Researcher: The target is a thioesterase domain-containing protein from Halomonas: MSNPFIELVGAELVEQLPGQCLWRLDRRECHGNPHGSLHGGVISTLLDVACAYSGAIPLVPLKAVEANQRPATLSLTLQFLAKAKGNSFVAKGRRTGGGKRIFFAEAQLFSDDGTLVAMAMGSFCMQQADGLHATGEPANFDSI

The starting nanobody, numbered sequentially along its chain, is: EVQLVESGGGLVQAGGSLRLSCVASGIIIEENAMAWYRQPPGNERDWVATILFDVTFYADSVKGRFTVSRDNAKNTLYLQMNSLEPEDTATYYCWDSSHKIWGQGTLVTVSS

Modelled complex:
Amino acid sequence: MSNPFIELVGAELVEQLPGQCLWRLDRRECHGNPHGSLHGGVISTLLDVACAYSGAIPLVPLKAVEANQRPATLSLTLQFLAKAKGNSFVAKGRRTGGGKRIFFAEAQLFSDDGTLVAMAMGSFCMQQADGLHATGEPANFDSI
Amino acid sequence: EVQLVESGGGLVQAGGSLRLSCVASGIIIEENAMAWYRQPPGNERDWVATILFDVTFYADSVKGRFTVSRDNAKNTLYLQMNSLEPEDTATYYCWDSSHKIWGQGTLVTVSS
Repeated sequence: MSNPFIELVGAELVEQLPGQCLWRLDRRECHGNPHGSLHGGVISTLLDVACAYSGAIPLVPLKAVEANQRPATLSLTLQFLAKAKGNSFVAKGRRTGGGKRIFFAEAQLFSDDGTLVAMAMGSFCMQQADGLHATGEPANFDSI
Repeated sequence: EVQLVESGGGLVQAGGSLRLSCVASGIIIEENAMAWYRQPPGNERDWVATILFDVTFYADSVKGRFTVSRDNAKNTLYLQMNSLEPEDTATYYCWDSSHKIWGQGTLVTVSS
């Protein structure tokens, strides 16, 4: 399952491994705030998905992840450290703790010149995937 | 103590190549956002290239000529510079964004 908002923003998952992930955003006109920096909402989106996907181990065996269920954000705290100038950005997420249903993660957002522009930490609730198989039947969010 | 030490600079003729090295201690290059900057004589320090984990970025002026890479076993960052031009003359610096630390720099002089 695709995430329409992530597709609208244009963020791309570059790498996902157990406990970590990388996301890339190539800047578009719609991402800017009135001052030409990356909009705070876009920054927040990148950090949120970087945290969430750092703890979401793919359940499908090979090429595709059916994302009909993904971690729900319980808390997300952000620090905006520098102006987000640049043409491209990379967010790295890392799981920092937790168990099967609740995990903790942090993320850092860098501009293409290497500047650390923002960071986040948060807590996330995994949906139980009892009904999710390679055949694609979705799990129910009500089972948190 | 975090320390970055650049090497590999020197005098080269236009069209030539050099490879710069930056050996890190006190940090793990693979886990940090690393970049190359350069300072032409009498000018400000300019961004050249960045390696962010498995993603690389380049300034427009060096795209296609310069390549940034790393050797995680040697904890070393590299900058391969091909098709050098006199405008590439500068002191080249290694930069670690997480600790905000610069190396000492290595001078590259490109003669016409």

Modeller: All structures and binding outcomes here are computed, not measured.

Researcher: What does F53I/F57N, in the binder's CDR2, do?

Modeller: It is predicted to diminish binding greatly. Binder Phe53 rests against target Leu22, Lys92 and Phe110, while binder Phe57 covers target Arg24, Ser88, Val90 and Asp112. The mutant has no reliable pose. Smaller side chains probably cover these strands less well, but neither mutation can be blamed alone.

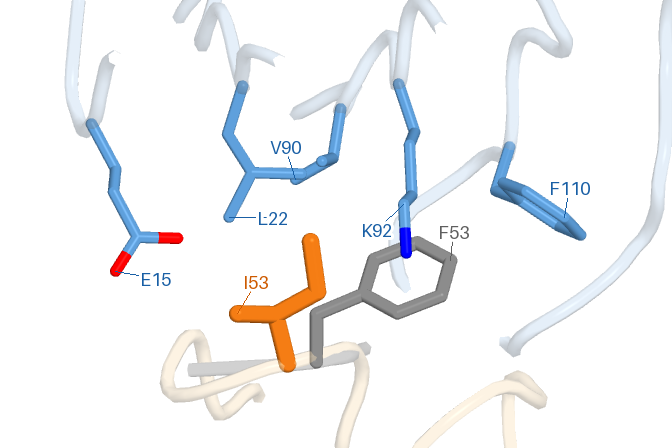
F53I overlaid on the earlier pose, with the old side chain gray, the new one orange, and target residues including Leu22, Lys92 and Phe110 blue. Only one of the repeated predictions is pictured each time, with dashes for its possible hydrogen bonds; only those that persist from model to model count as bonds in the text.

Researcher: And T50S/S97Q, in CDR2 and CDR3?

Modeller: The calculation strongly disfavors it. Binder Thr50 lies against target Asp112 and Asp113, hydrogen bonding to the Asp112 backbone, and binder Ser97 bonds to the backbone of target Gly114. Both mutations alter residues holding this target loop, and the new design cannot be placed with confidence.

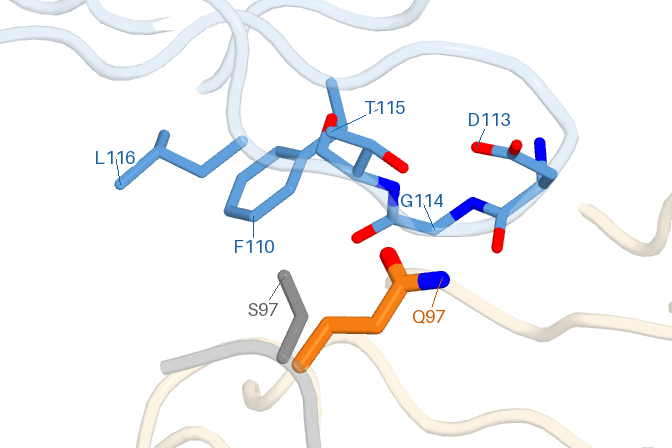
S97Q overlaid on the earlier pose, near target Gly114, Thr115 and Leu116.

Researcher: What about L52W/F53Y in CDR2?

Modeller: It is a far poorer predicted binder. Binder Leu52 sits on target Val90 and Phe110, beside binder Phe53. The larger replacements may crowd this hydrophobic patch, though no dependable pose shows it.

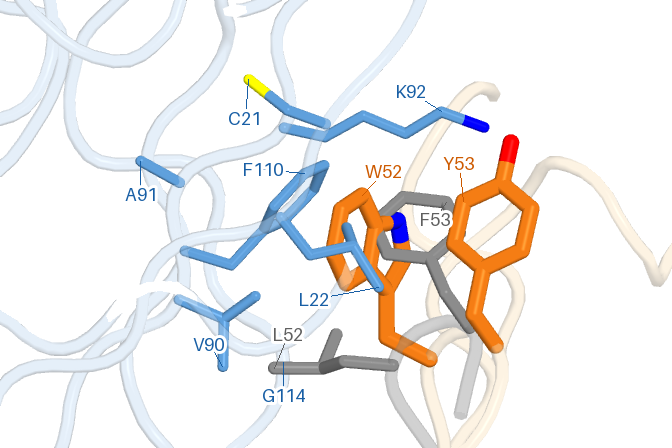
L52W/F53Y overlaid on the earlier pose, near target Leu22, Val90 and Phe110.

Researcher: How does S97G fare?

Modeller: It is predicted to boost binding greatly and becomes the working design. Serine's hydrogen bond to target Gly114 gives way to one between the backbones of binder Gly97 and target Leu116. With no side chain, glycine may let CDR3 bend closer to the target loop.

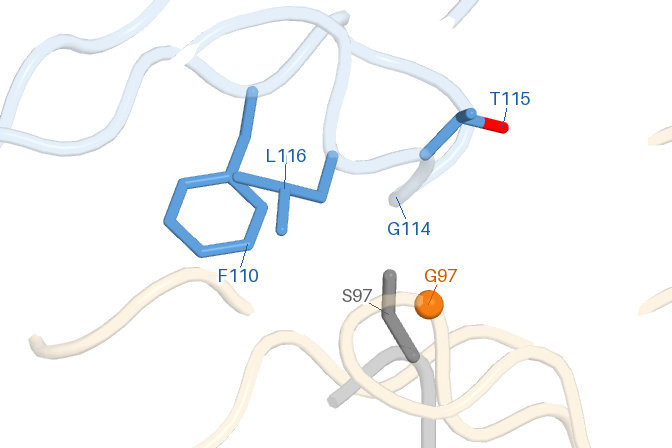
S97G beside target Gly114, Thr115 and Leu116.

Researcher: With Gly97 kept, what does T50S/V55I do in CDR2?

Modeller: The predicted effect is strongly negative. Binder Val55 only grazes target Leu22, Arg24 and Val90, and isoleucine adds bulk there. Serine keeps the hydroxyl of binder Thr50 but loses the methyl that may seat it against the target loop. No trustworthy pose emerges, and the two effects cannot be separated.

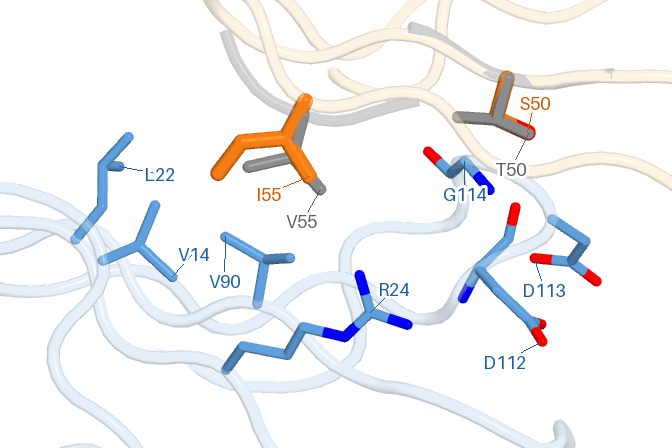
T50S/V55I overlaid on the earlier pose, near target Val14, Val90 and Asp112.

Researcher: And G97Y?

Modeller: It is predicted to be very harmful. The binder, previously bonded to the backbone of target Leu116, no longer docks convincingly. A tyrosine ring plausibly has no room where the main chains meet.

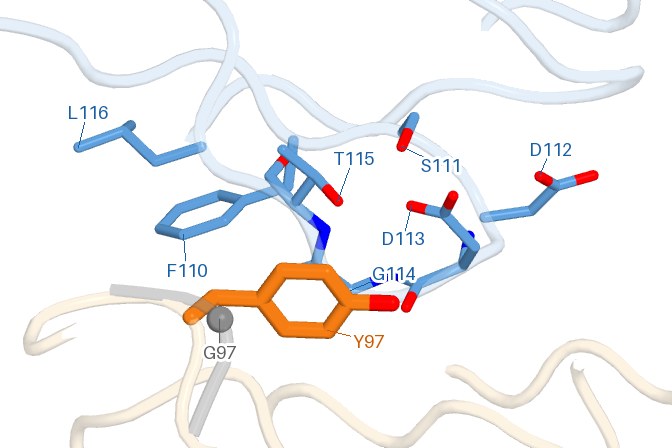
G97Y overlaid on the earlier pose, near target Phe110, Gly114 and Leu116.

Researcher: What happens with F53L?

Modeller: It is predicted to diminish binding. Leucine still reaches target Leu22 but loses Lys92 and Phe110, suggesting that the broad ring is needed to span them. Elsewhere, binder Glu31 gains a backbone hydrogen bond to target Lys92, while binder Thr50 loses its packing against target Asp113.

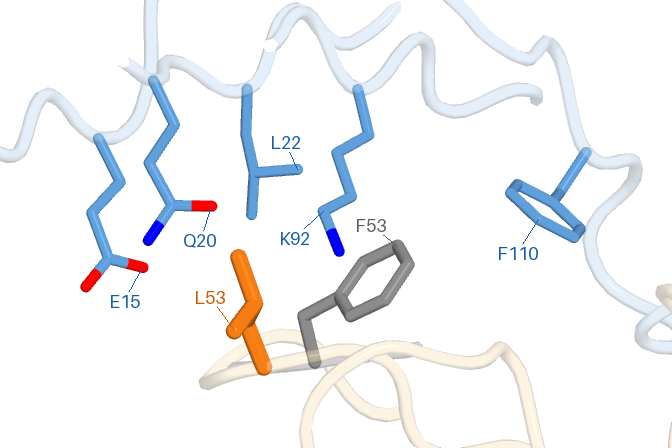
F53L beside target Leu22, Lys92 and Phe110.

Researcher: What about A33P/S98R, in CDR1 and CDR3?

Modeller: It is heavily disfavored by the calculation. Binder Ala33 contacts target Phe110 and Gly114, whereas proline keeps only Phe110. Binder Ser98 merely brushes the target, while arginine hydrogen bonds to target Gln108 and leans on Phe110. These contacts do not explain so large a drop.

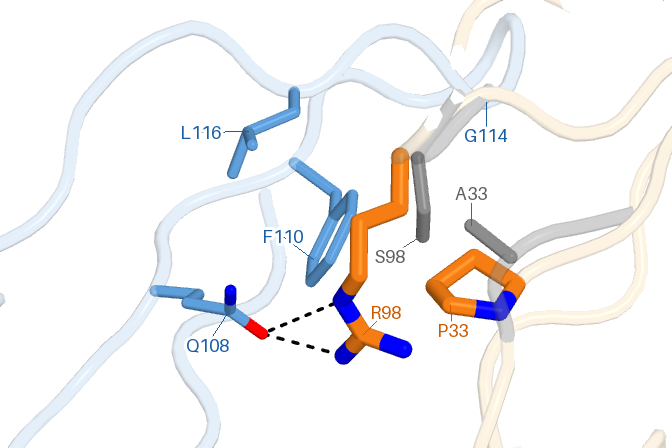
A33P/S98R beside target Gln108, Phe110 and Gly114.

Researcher: And W95Y/S98P, both in CDR3?

Modeller: This is a much poorer predicted binder. Binder Trp95 lightly touches target Asp113, Gly114 and Thr115, and binder Ser98 skims target Phe110, Gly114 and Leu116. The mutant's placement is uncertain. Proline might distort the backbone next to binder Gly97, or tryptophan might support the shape of CDR3.

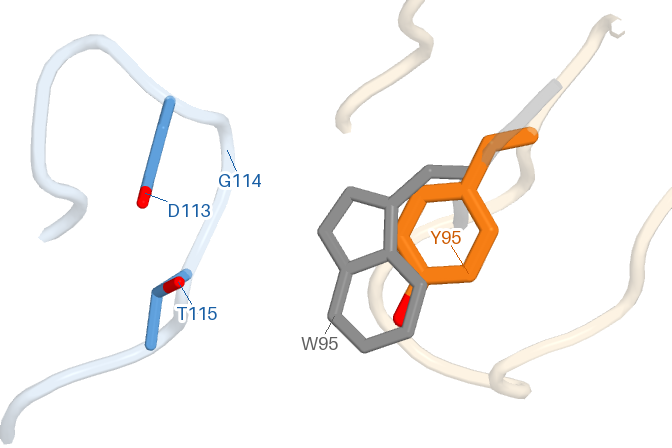
W95Y beside target Asp113, Gly114 and Thr115.

Researcher: How does A33G/V55I fare?

Modeller: The predicted effect is positive, and both mutations join the working design. Binder Ile55 packs against target Val14 and Val90, where valine made little contact, while binder Gly33 only grazes target Phe110 and Gly114. Binder Glu31 gains a salt bridge with target Lys92 and binder Phe53 reaches target Val90, though binder framework residue Trp47 loses target Asp112. Fuller hydrophobic packing is a plausible cause, but neither mutation is isolated.

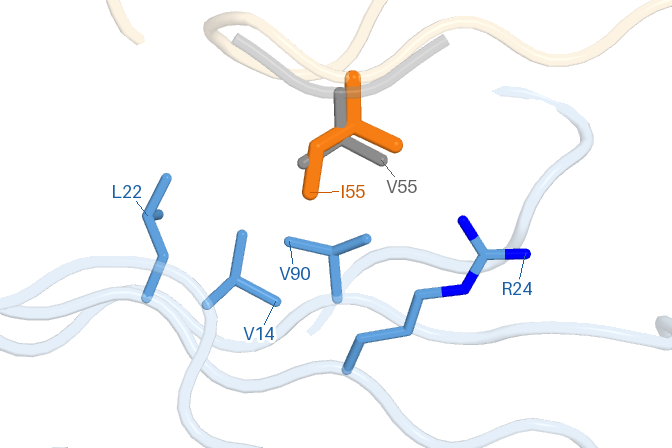
V55I beside target Val14, Leu22 and Val90.

Researcher: What does G97D do on that background?

Modeller: It is predicted to diminish binding sharply. Glycine's backbone bond to target Leu116 is replaced by no clear arrangement at all. Aspartate is much smaller than tyrosine, so even modest bulk may be unwelcome, and its charge may also suit this acidic target loop poorly.

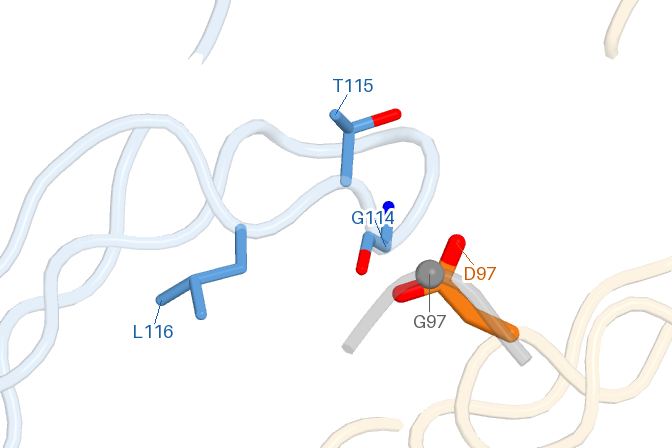
G97D beside target Gly114, Thr115 and Leu116.

Researcher: And F57N by itself?

Modeller: The calculation strongly disfavors it. Without the ring of binder Phe57 across target Arg24, Ser88, Val90 and Asp112, no reliable pose is found. Although much of that patch is polar, it seems to want a flat packing surface that asparagine cannot supply.

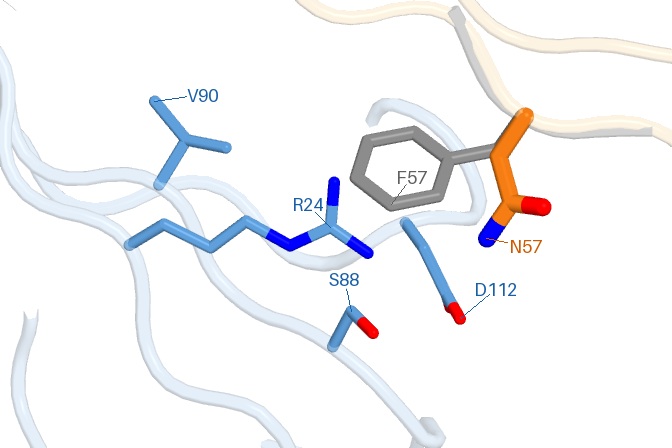
F57N overlaid on the earlier pose, near target Arg24, Ser88, Val90 and Asp112.

Researcher: What about N32F/T50I, in CDR1 and CDR2?

Modeller: It is predicted to be very harmful. Binder Asn32 hardly reaches target Phe110, and phenylalanine adds considerable bulk there. Isoleucine lacks the hydroxyl with which binder Thr50 can bond to the backbone of target Asp112. Either change could explain why the binder's position becomes uncertain.

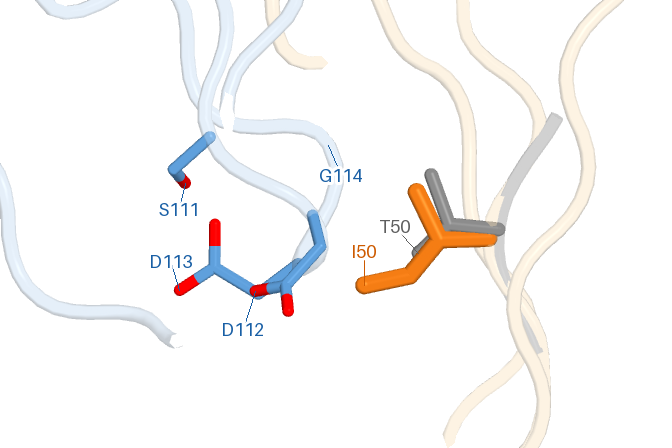
T50I overlaid on the earlier pose, near target Asp112 and Asp113.

Researcher: And N32S/L52I, in the same loops?

Modeller: It is a better predicted binder and becomes the working design. Binder Ser32 still just brushes target Phe110, and binder Ile52 covers target Val90 and Phe110 as leucine did. Binder Glu31 loses its salt bridge, and binder Phe53 its contact with target Val90. The contacts leave this gain unexplained.

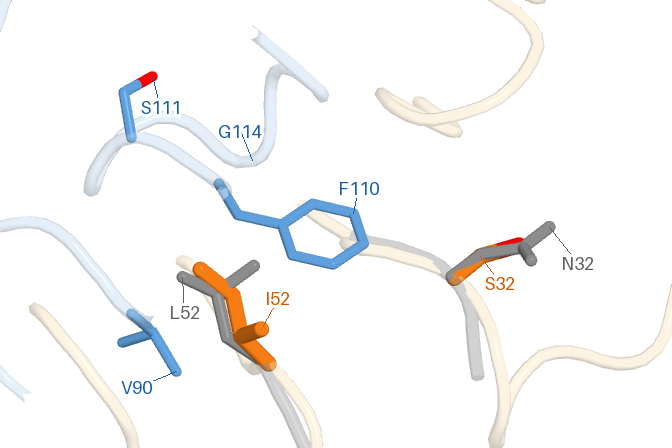
N32S/L52I beside target Val90 and Phe110.

Researcher: What does F57N do in this working design?

Modeller: The predicted effect is again strongly negative. Binder Phe57 covers the same target patch, and asparagine again leaves no credible pose, so the changes elsewhere apparently cannot compensate for the ring.

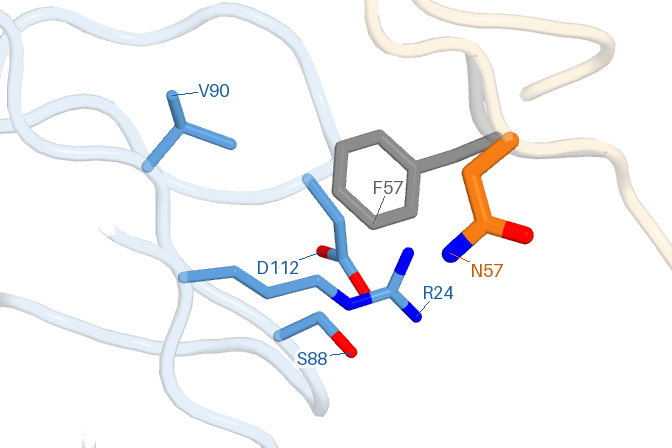
F57N overlaid on the earlier pose, near target Arg24, Val90 and Asp112.

Researcher: And G33P/F57N?

Modeller: It is predicted to diminish binding greatly. Proline stiffens the backbone where binder Gly33 skims target Phe110 and Gly114, and the design cannot be placed reliably. Losing binder Phe57 could account for this alone, so proline's share is unknown.

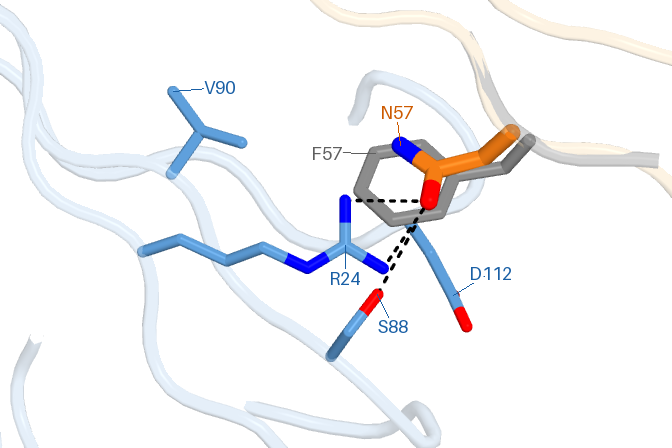
F57N beside target Arg24, Ser88, Val90 and Asp112.

Researcher: How does G33L fare?

Modeller: It is strongly disfavored by the calculation. Glycine's light contact with target Phe110 and Gly114 gives way to an uncertain pose. Since alanine and glycine both fit here, leucine probably exceeds the available space.

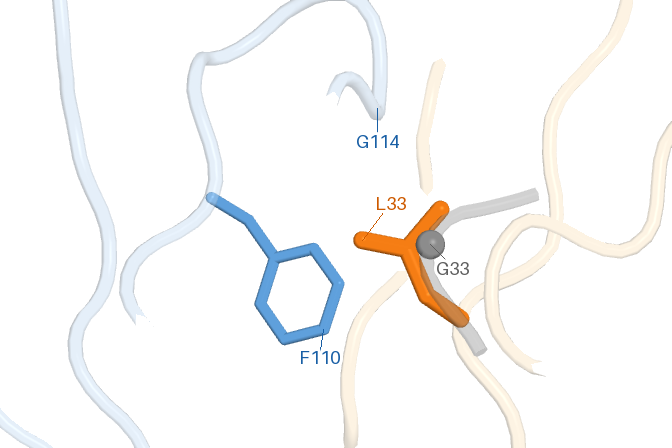
G33L beside target Phe110 and Gly114.

Researcher: Which design is best overall?

Modeller: The one carrying N32S/A33G/L52I/V55I/S97G, a far better predicted binder than the start, with a confidently modelled interface: EVQLVESGGGLVQAGGSLRLSCVASGIIIEESGMAWYRQPPGNERDWVATIIFDITFYADSVKGRFTVSRDNAKNTLYLQMNSLEPEDTATYYCWDGSHKIWGQGTLVTVSS

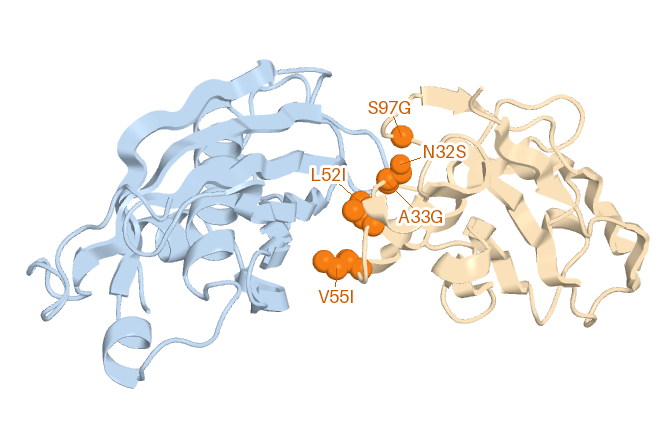
The final complex, with the target pale blue, the binder pale orange and side chains that differ from the start as orange spheres.

Researcher: What does this target want from a binder?

Modeller: The predictions favor a hydrophobic CDR2 spread over the target's strands. Binder Phe53 spans target Leu22, Lys92 and Phe110, and binder Phe57 covers target Arg24, Ser88, Val90 and Asp112. Single mutations support keeping both rings. Branched aliphatic side chains fill in beside them, with binder Ile52 on target Val90 and Phe110 and binder Ile55 on target Val14, Leu22 and Val90, though each is favored only as part of a pair.

At the target loop, the predictions favor backbone hydrogen bonds, from binder Thr50 to target Asp112 and from binder Gly97 to target Leu116. Binder Trp47 and Trp95 add packing along that loop. Glycine at binder position 97 is the clearest single gain, and position 33 appears to need a small residue.

They disfavor bulk at binder positions 33 and 97 and smaller replacements for either phenylalanine. Every design that replaces binder Thr50 or introduces proline is also a much poorer predicted binder, although those mutations always come with another.